# An antibody Fv against a DUF4936 family protein

The surface covered by this antibody Fv ran along a charged helix, through a loop and onto a strand of a DUF4936 family protein from Sphaerotilaceae. All structures and binding outcomes described here were predicted by a model, not measured.

Target sequence, possibly one domain of the protein: MELYIYYRIAESDAQAFAAELDALVPRLTARCPGLRSRWLRRPESRDGMLTIMEIHHHPDGLPAAMVRDIEDLLSSWPASRVGPRHVEAFTELPHSTHPDVHRRSCD

Starting design: VH: QVQLQESGPGLVKPSETLSVTCTVSGGSVTADYVHWGWIRQPPGKGLEWIGSIYPSGRTNYNPSLKSRVTISVDTSKNQFSLKLSSVTAADTAVYYCARKVLIYDERSGPTFTYVFDHWGQGTLVTVSS VL: DIQMTQSPSTLSASVGDSVTITCRASQSIEDYLAWYQQKPGKAPKLLIYKASNLHSGVPSRFSGSGSGTEFTLTISSLQPDDFATYYCQQEYTKLLTFGQGTKLEIK

In silico complex, binder last:
């Protein structure tokens, strides 16, 4: 299972957001060992707002306790967030494995 | 069962600091997945959120009160406390402590929300000369 | 700051009636709204969270609906225990705000 969490910040707050994130990541890593997290943004703003996509995954999967720990730590974050954290959970869709995928070129 | 009980001074003089303590029983003040909050209600009026303390130790305060509010935790006594400085008659209210719990309910979709699911009985604090 | 306005301020009804209480937000709060019941001299009690979800132990005669800026609490087949004051509360922002309350009185 992977978590996709989106929310908005004002575009003018993007630099403050990055600074908050740098302070947050060590705390998240300490509380959730092995968790891998990414923060993406939409390339364009809309009405002066940036949409942030926060992504969490764990090599061994995300147990419910770790999902709760993520929200427990991040529920009040970031200070610049407008509105709620919209949390969506996904699991991998089963599909056929191509043993020769590395032989295909995306030219 | 978690239970919350406020204890406060009853009467505080203007310009002094109002202090109220919430004792938590049937659970731990350091429990995961909960926040602790303070809400007040002036006599005959509505509810006003004062602030919350989060598992990280962060506090979040009502901006109208922020310069005067401190919320803290005493883990050895299983308590959390509110201090409100420089009080006036406008700070006369019933003060409630409350537990805010994380709900993950798949019936509402894959979303999280926090709600005030347990409240203390409230304690009246009057600000008067 | 998100202002929550309830209407009516006072509502008179008889046992067995159905009533509707309205809550309006000054800006969209999506469905991040809770309803609380408060009886004289007692603390508030959670009824509904996320606009429409009944809290555990709340009778099914209570229901909530709405999204965006307009929300309703409906109480069908009023019981004597339902005569109380009702508050809506938004949790869309970190600055939690309550409506001013609606007092439901016996006719």
């Amino acid at each position: 299972m992977e978590l996709y969490i989106y929310y908005r910040i004002a575009e003018s707050d993007a630099q403050a957001f990055a600074a908050e994130l740098d302070a947050l990541v060590p705390r998240l890593t300490a509380r959730c060992p092995g968790l891998r997290s990414r923060w993406l943004r939409r390339p364009e703003s809309r009405d002066g707002m940036l949409t942030i996509m926060e992504i969490h995954h764990h090599p061994d999967g995300l147990p419910a306790a770790m999902v709760r720990d993520i929200e427990d730590l991040l529920s009040s974050w970031p200070a610049s967030r407008v509105g709620p954290r919209h949390v969506e959970a996904f699991t991998e869709l089963p599909h056929s494995t191509h043993p020769d995928v590395h032989r295909r070129s995306c030219d | 069962q978690v239970q919350l009980q406020e204890s406060g001074p009853g009467l505080v003089k203007p310009s002094e600091t109002l202090s109220v303590t919430c004792t938590v029983s049937g659970g731990s003040v350091t429990a995961d997945y909960v926040h602790w909050g303070w809400i007040r209600q002036p006599p005959g009026k509505g509810l006003e959120w004062i602030g919350s303390i989060y598992p990280s130790g962060r506090t979040n305060y009502n901006p109208s009160l922020k310069s005067r509010v401190t919320i803290s935790v005493d883990t050895s006594k299983n308590q959390f406390s509110l201090k409100l400085s420089s009080v006036t008659a406008a700070d006369t209210a019933v003060y409630y402590c409350a537990r805010k719990v994380l709900i993950y309910d798949e019936r509402s979709g894959p979303t999280f929300t926090y709600v005030f699911d347990h409240w203390g009985q409230g304690t009246l604090v009057t600000v008067s000369s | 700051d998100i202002q929550m306005t309830q209407s009516p301020s006072t509502l008179s009804a008889s046992v067995g009636d159905s009533v509707t209480i309205t809550c309006r937000a000054s800006q969209s709060i999506e469905d991040y709204l809770a309803w609380y019941q408060q009886k004289p001299g007692k603390a508030p009690k959670l009824l509904i969270y996320k606009a429409s979800n009944l809290h555990s132990g709340v009778p099914s005669r209570f229901s909530g609906s709405g999204s965006g800026t307009e929300f309703t609490l409906t109480i069908s087949s009023l019981q004597p225990d339902d005569f109380a004051t009702y508050y809506c509360q938004q949790e869309y922002t970190k600055l939690l705000t309550f409506g001013q309350g609606t007092k439901l009185e016996i006719k």

Numbering is sequential along each chain. H: and L: mark the binder's heavy and light chains, and target residues have no prefix. Initially, the heavy chain lay against the helix from V67 to S75 and reached R31, S76 and V87, while the light chain met the loop and H86. Each step edited the working design, the best so far, and was compared with it.

## Step 1: H:Y54K + H:R58V + L:E30Q + L:K94W

Predicted affinity fell, and these edits were dropped. In CDR-H2, H:Y54 had rested against S76 and H:R58 had hydrogen-bonded to its backbone. L:K94 had bonded to the backbone of S76 and P78, and L:E30 to H86. The variant could not be placed reliably, perhaps because so many partners of the loop changed together.

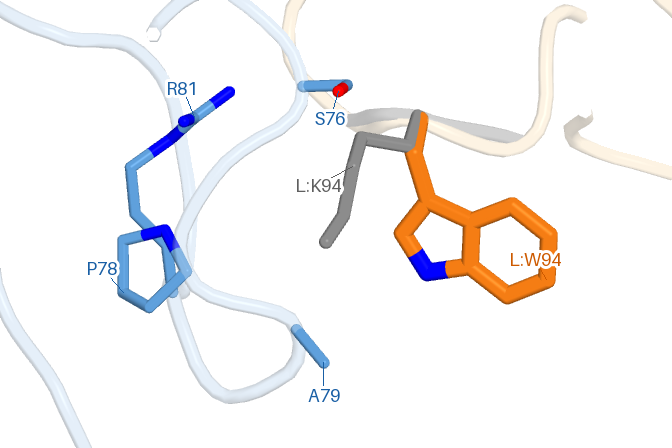
L:K94W near S76, P78, A79 and R81, overlaid on the earlier pose, with the old side chain gray, the new one orange and target residues blue. Dashes in these pictures mark polar contacts in a single prediction; the description keeps to bonds found in a majority of the models.

## Step 2: H:Y33N + L:Y92E

The pair was inferior by the score. H:Y33 in CDR-H1 had covered R68, D69 and D72 and hydrogen-bonded to D69, while L:Y92 in CDR-L3 had lain over G83 and P84. No dependable pose emerged. Smaller polar side chains probably could not replace these broad rings.

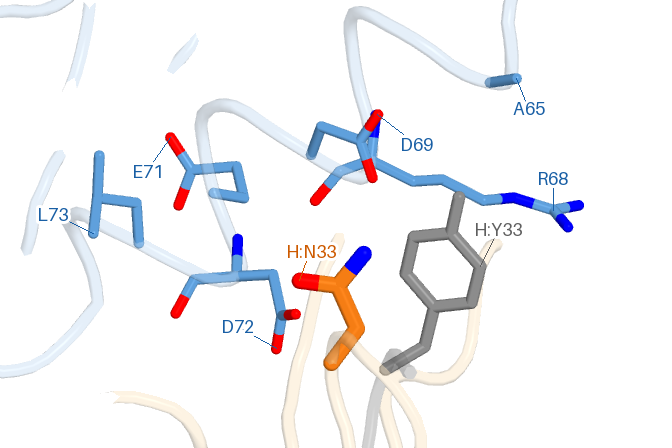
H:Y33N beside R68, D69 and D72, overlaid on the earlier pose.

## Step 3: H:P110I + H:Y114W + L:H55Q

Predicted affinity rose, and this variant became the working design. In CDR-H3, H:P110 had only grazed the strand, whereas isoleucine packed against M1, V87 and A89. Tryptophan at H:114 kept the contact with S75 and extended it to D72. H:R58 also gained a salt bridge to E20, while L:55 made no lasting contact in either form. Fuller nonpolar packing was a plausible cause, though no edit was tested alone.

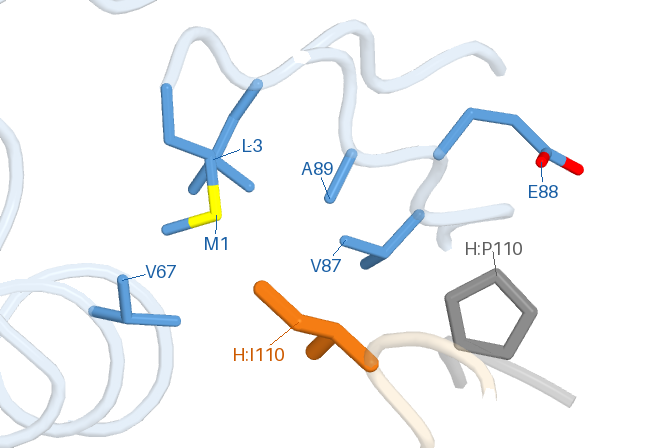
H:P110I with M1, V87, E88 and A89.

## Step 4: H:R107E + H:T111P + L:E91H

Predicted affinity held about level, so the working design stood. None of the replaced residues had touched the target steadily, and only the new CDR-H3 proline did, against E71 and V87. That gain may have been offset elsewhere: H:R58 lost E20, H:I110 lost M1 and H:F112 lost V67.

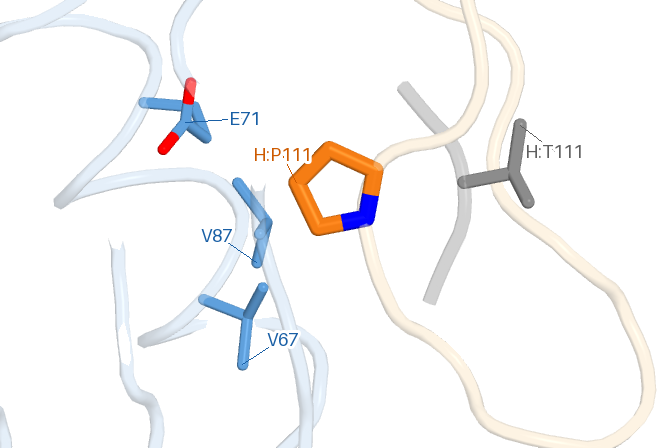
H:T111P with V67, E71 and V87.

## Step 5: H:D32E + H:L102Q + L:E30R

This combination was far inferior by the score. H:D32 had formed a salt bridge with R31, H:L102 in CDR-H3 had packed against R68 and E71, and L:E30 in CDR-L1 had bonded to H86. The new arrangement was uncertain. Lengthening the acid, making the leucine polar or reversing the charge beside H86 could each have contributed.

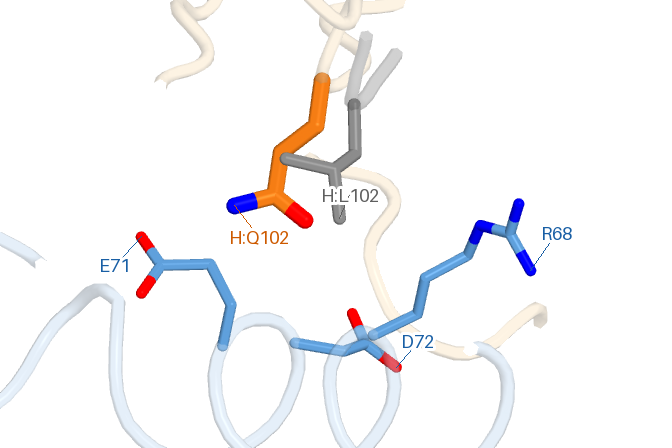
H:L102Q near R68, E71 and D72, overlaid on the earlier pose.

## Step 6: H:R58Q + H:F112R + H:W114R

Predicted affinity fell steeply. Glutamine could not retain the salt bridge from H:R58 to E20. H:F112 had covered V67, R68, E71 and V87, and H:W114 had covered D72 and S75. Although arginines might seem suited to the helix's acids, no convincing pose resulted, suggesting that charge was a poor substitute for aromatic packing here.

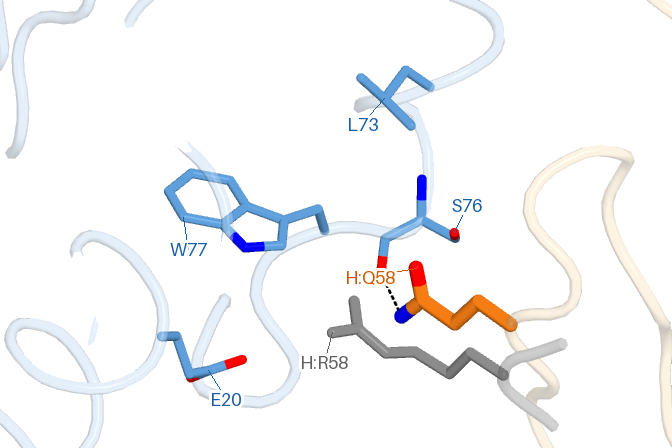
H:R58Q with E20, L73, S76 and W77.

## Step 7: H:Y33K + H:Y54K + H:R58M + H:L102S

By the score, this variant was greatly inferior, and its placement was unreliable. The edits removed the rings over the helix and S76, the charge paired with E20 and the leucine against R68 and E71. Any attraction between lysine and D69 or D72 apparently failed to compensate.

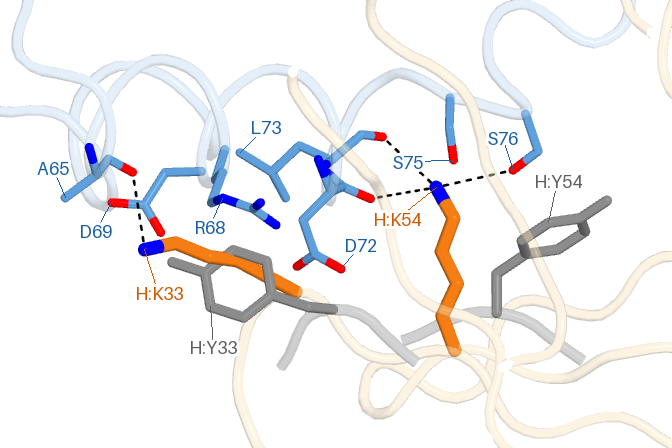
H:Y33K and H:Y54K with R68, D69, D72, S75 and S76.

## Step 8: H:V34I + H:Y54F + H:L102W + L:Y32F

Predicted affinity dropped sharply, leaving no trustworthy pose. H:V34 had only brushed D72, and the tyrosines at H:54 and L:32, against S76 and P84, lost just their hydroxyls. Tryptophan at H:102 was the largest change and may have crowded R68 and E71, but the cause remained unresolved.

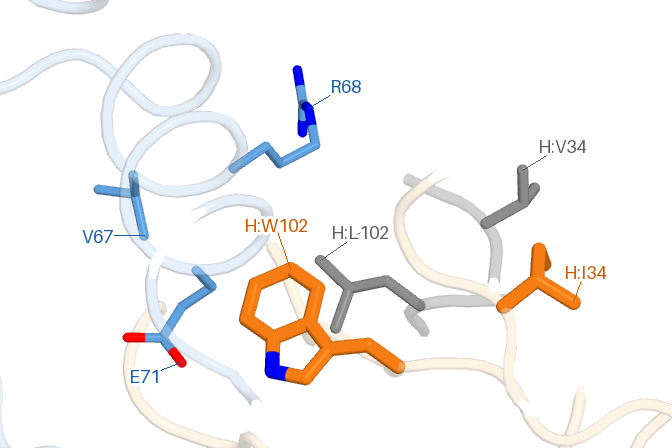
H:L102W and H:V34I with V67, R68 and E71.

## Step 9: H:D32R + H:S56N + H:E106S + L:E91R

The variant was about equal by the score and was not retained. H:D32 had paired with R31 while sitting near the like charges of D69 and D72. Arginine reversed the compromise, pairing with D69 while packing against the positive R31. Either charge therefore met both attraction and repulsion. The other edited positions made faint contact or none. Elsewhere, H:R58 lost E20, and L:K94 exchanged its backbone bond to S76 for one to A79.

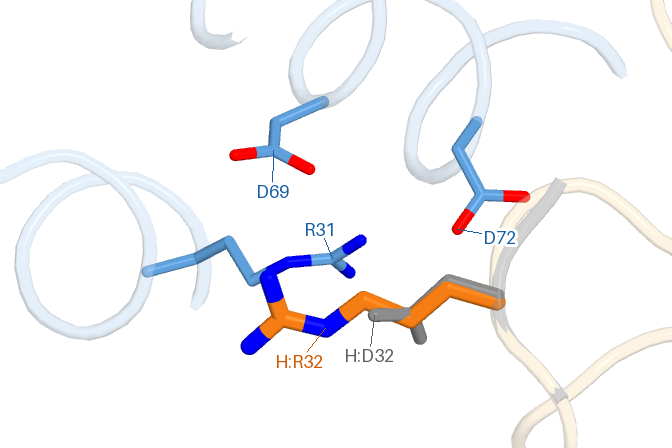
H:D32R with R31, D69 and D72.

## Step 10: H:Y104F + H:E106S + L:K94N

Predicted affinity fell a long way, and the pose became uncertain. H:Y104 in CDR-H3 had lain against A64, V67 and R68, and L:K94 in CDR-L3 had bonded to the loop backbone. Because H:E106S had appeared in step 9 without an overall penalty, the missing hydroxyl or the shorter, uncharged asparagine seemed likelier causes.

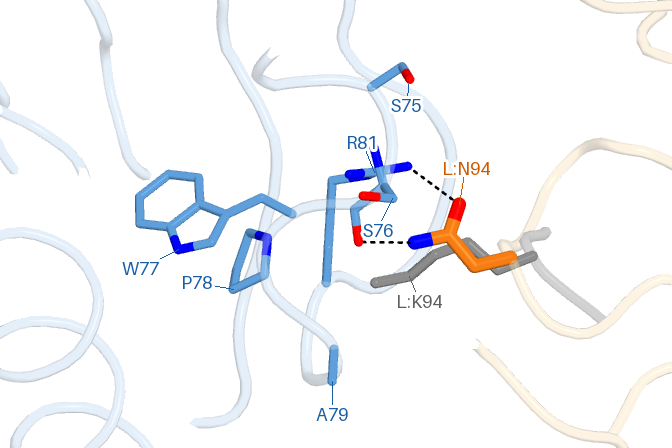
L:K94N with S76, P78, A79 and R81.

## Step 11: H:N60Y + L:E91H

This pair was superior by the score and was carried forward. H:N60 in CDR-H2 had made no steady contact, but the longer tyrosine hydrogen-bonded to the backbone of S76, while L:K94 lost its own bond there. L:H91, like the glutamate before it, stayed out of regular contact. The tyrosine offered the more direct explanation, although it was not isolated.

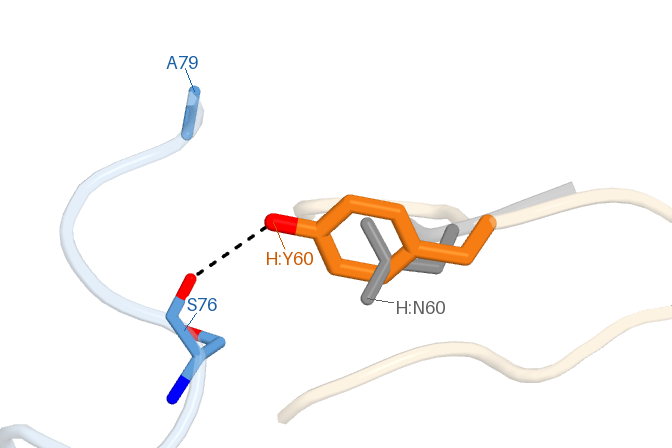
H:N60Y with S76 and A79.

## Step 12: H:L102Q + H:F112K + L:Y32L + L:Y92M

Predicted affinity fell heavily, with no reliable placement. Polar side chains replaced the leucine against E71 and the phenylalanine spanning helix and strand. The light chain also lost both rings over P84, one of which had covered G83. Flat aromatic faces often suit proline and glycine, and aliphatic replacements may have fitted less well.

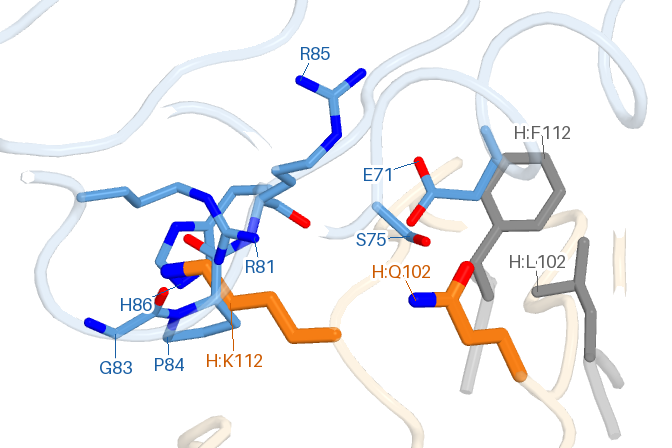
H:F112K and H:L102Q with E71, S75 and R81, overlaid on the earlier pose.

## Step 13: H:V34Y + H:S56R + L:Y32V

The variant was far inferior by the score and lacked a credible pose. H:V34 had skimmed D72, and H:S56 had skimmed R27 and S76. Larger residues may not have fitted, and arginine could have been repelled by R27. Valine also removed the CDR-L1 ring from P84.

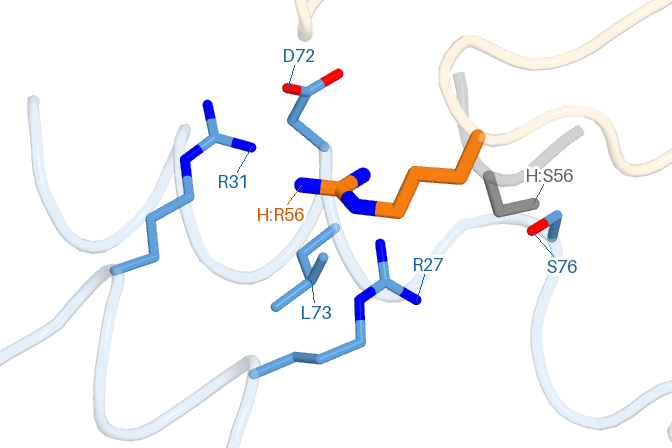
H:S56R near R27, R31 and S76, overlaid on the earlier pose.

## Step 14: H:Y33F + H:Y54M + H:L102Y + H:F112Y

Predicted affinity again fell sharply. Phenylalanine at H:33 lacked the hydroxyl for a side-chain bond to D69, and methionine removed the ring against S76. Both new tyrosines added bulk at positions facing E71. Without a dependable pose, these possible costs could not be separated.

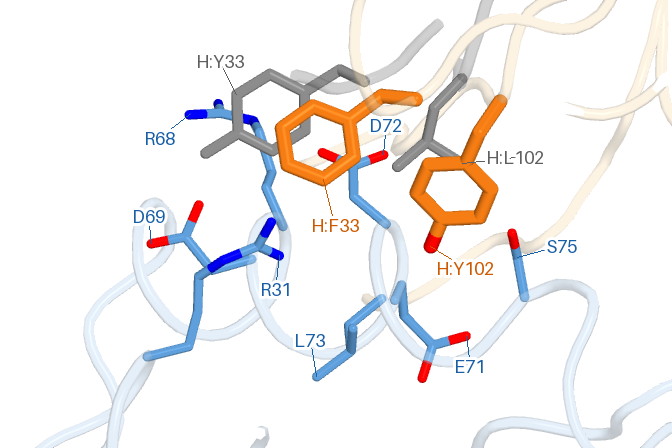
H:Y33F and H:L102Y with R68, D69, E71 and D72.

## Step 15: H:D32L + H:K100R + H:R107E + H:T111P

Predicted affinity rose, and all four edits entered the working design. Leucine at H:32 gave up the salt bridge but packed against R31, with no charge to repel D72. H:P111 met E71 and V87, H:E107 grazed A64, and H:100 remained without steady contact.

CDR-H2 also fitted more closely: H:Y54 reached S75, H:S56 hydrogen-bonded to S76, and H:Y60 packed against S76. Meanwhile, H:F112 lost V67 and R68. H:R107E and H:T111P had brought no net gain in step 4, which pointed tentatively to H:D32L, though H:K100R or the changed background could have mattered.

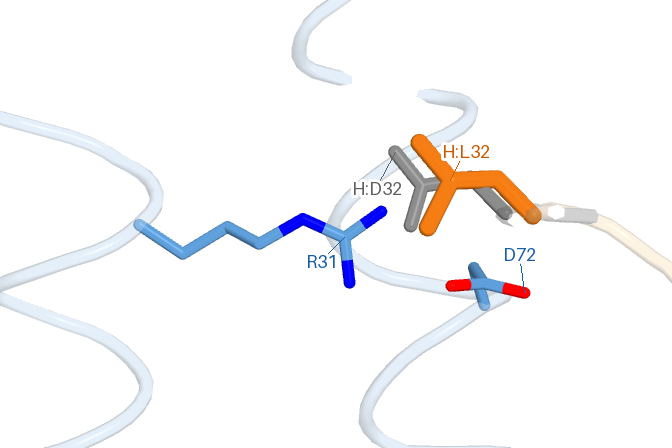
H:D32L with R31 and D72.

## Step 16: H:S56A + H:Y60E + H:L102F + H:Y104F

This set was far inferior by the score. Alanine and glutamate lost the hydrogen bonds to S76, while H:Y54 lost S75, H:R58 lost E20 and H:I110 lost A89. Yet H:F102 added R68 to its contacts, H:F104 spread onto M1, A64 and V67, and L:K94 regained S76. Extra packing apparently could not make up for the loosening of CDR-H2.

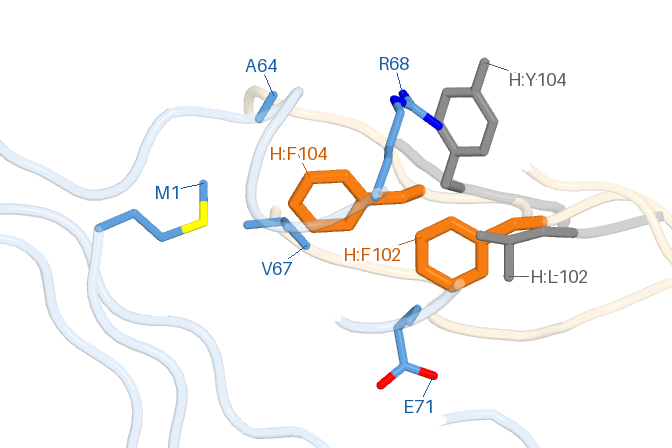
H:Y104F and H:L102F with M1, A64, V67, R68 and E71.

## Step 17: H:V34I + H:S108G

Predicted affinity fell markedly. H:34 only brushed D72 before and after, and glycine lost the faint contacts of H:S108 with M1, A64 and V67. H:L32 and H:P55 gained D72 and H:I110 gained V87, but H:W114 lost a hydrogen bond and packing with E71. Glycine may have loosened CDR-H3, although the contacts did not clearly explain so large a fall.

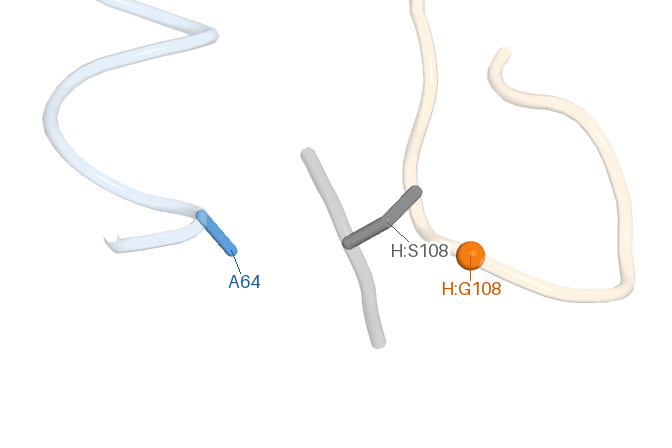
H:S108G with A64.

## The final design

The best design came from step 15 and carried H:D32L + H:N60Y + H:K100R + H:R107E + H:P110I + H:T111P + H:Y114W + L:H55Q + L:E91H. It was far superior to the start by the score, with a moderately confident predicted interface.

Final design: VH: QVQLQESGPGLVKPSETLSVTCTVSGGSVTALYVHWGWIRQPPGKGLEWIGSIYPSGRTYYNPSLKSRVTISVDTSKNQFSLKLSSVTAADTAVYYCARRVLIYDEESGIPFTWVFDHWGQGTLVTVSS VL: DIQMTQSPSTLSASVGDSVTITCRASQSIEDYLAWYQQKPGKAPKLLIYKASNLQSGVPSRFSGSGSGTEFTLTISSLQPDDFATYYCQQHYTKLLTFGQGTKLEIK

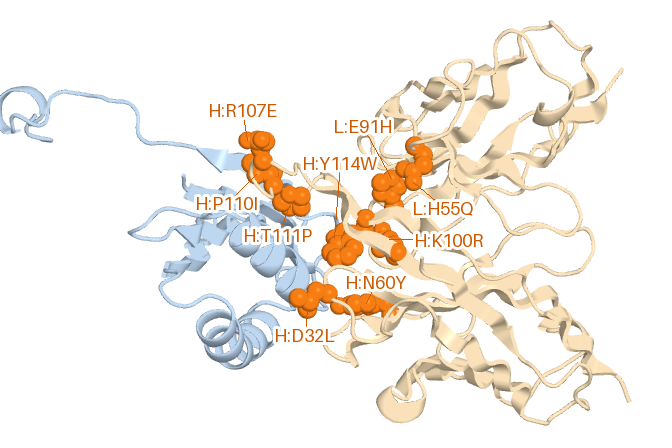
The final complex, with the target pale blue, the binder pale orange and side chains that differ from the start as orange spheres.

## What the predictions favored

Along the charged helix, the predictions favored rings and nonpolar packing: H:Y33 bonded to D69, H:L102 against E71, H:Y104 against R68, and H:W114 across E71, D72 and S75. Uncharged H:L32 suited the mixed charges around R31, while H:I110 and H:P111 covered the strand at A89 and V87.

Around S75 and S76, they favored hydrogen bonds from H:H35, H:S56 and H:Y60, supported by the ring of H:Y54 and by H:R58 paired with E20. The light chain supplied L:Y32 and L:Y92 over P84, L:K94 for the loop backbone and L:E30 for H86.

Combinations to avoid included those that traded interface rings for charges, removed the hydroxyls facing S76, enlarged H:V34 or replaced H:L102 with a polar or aromatic residue. Because every step combined edits, these preferences remained inferences about individual positions.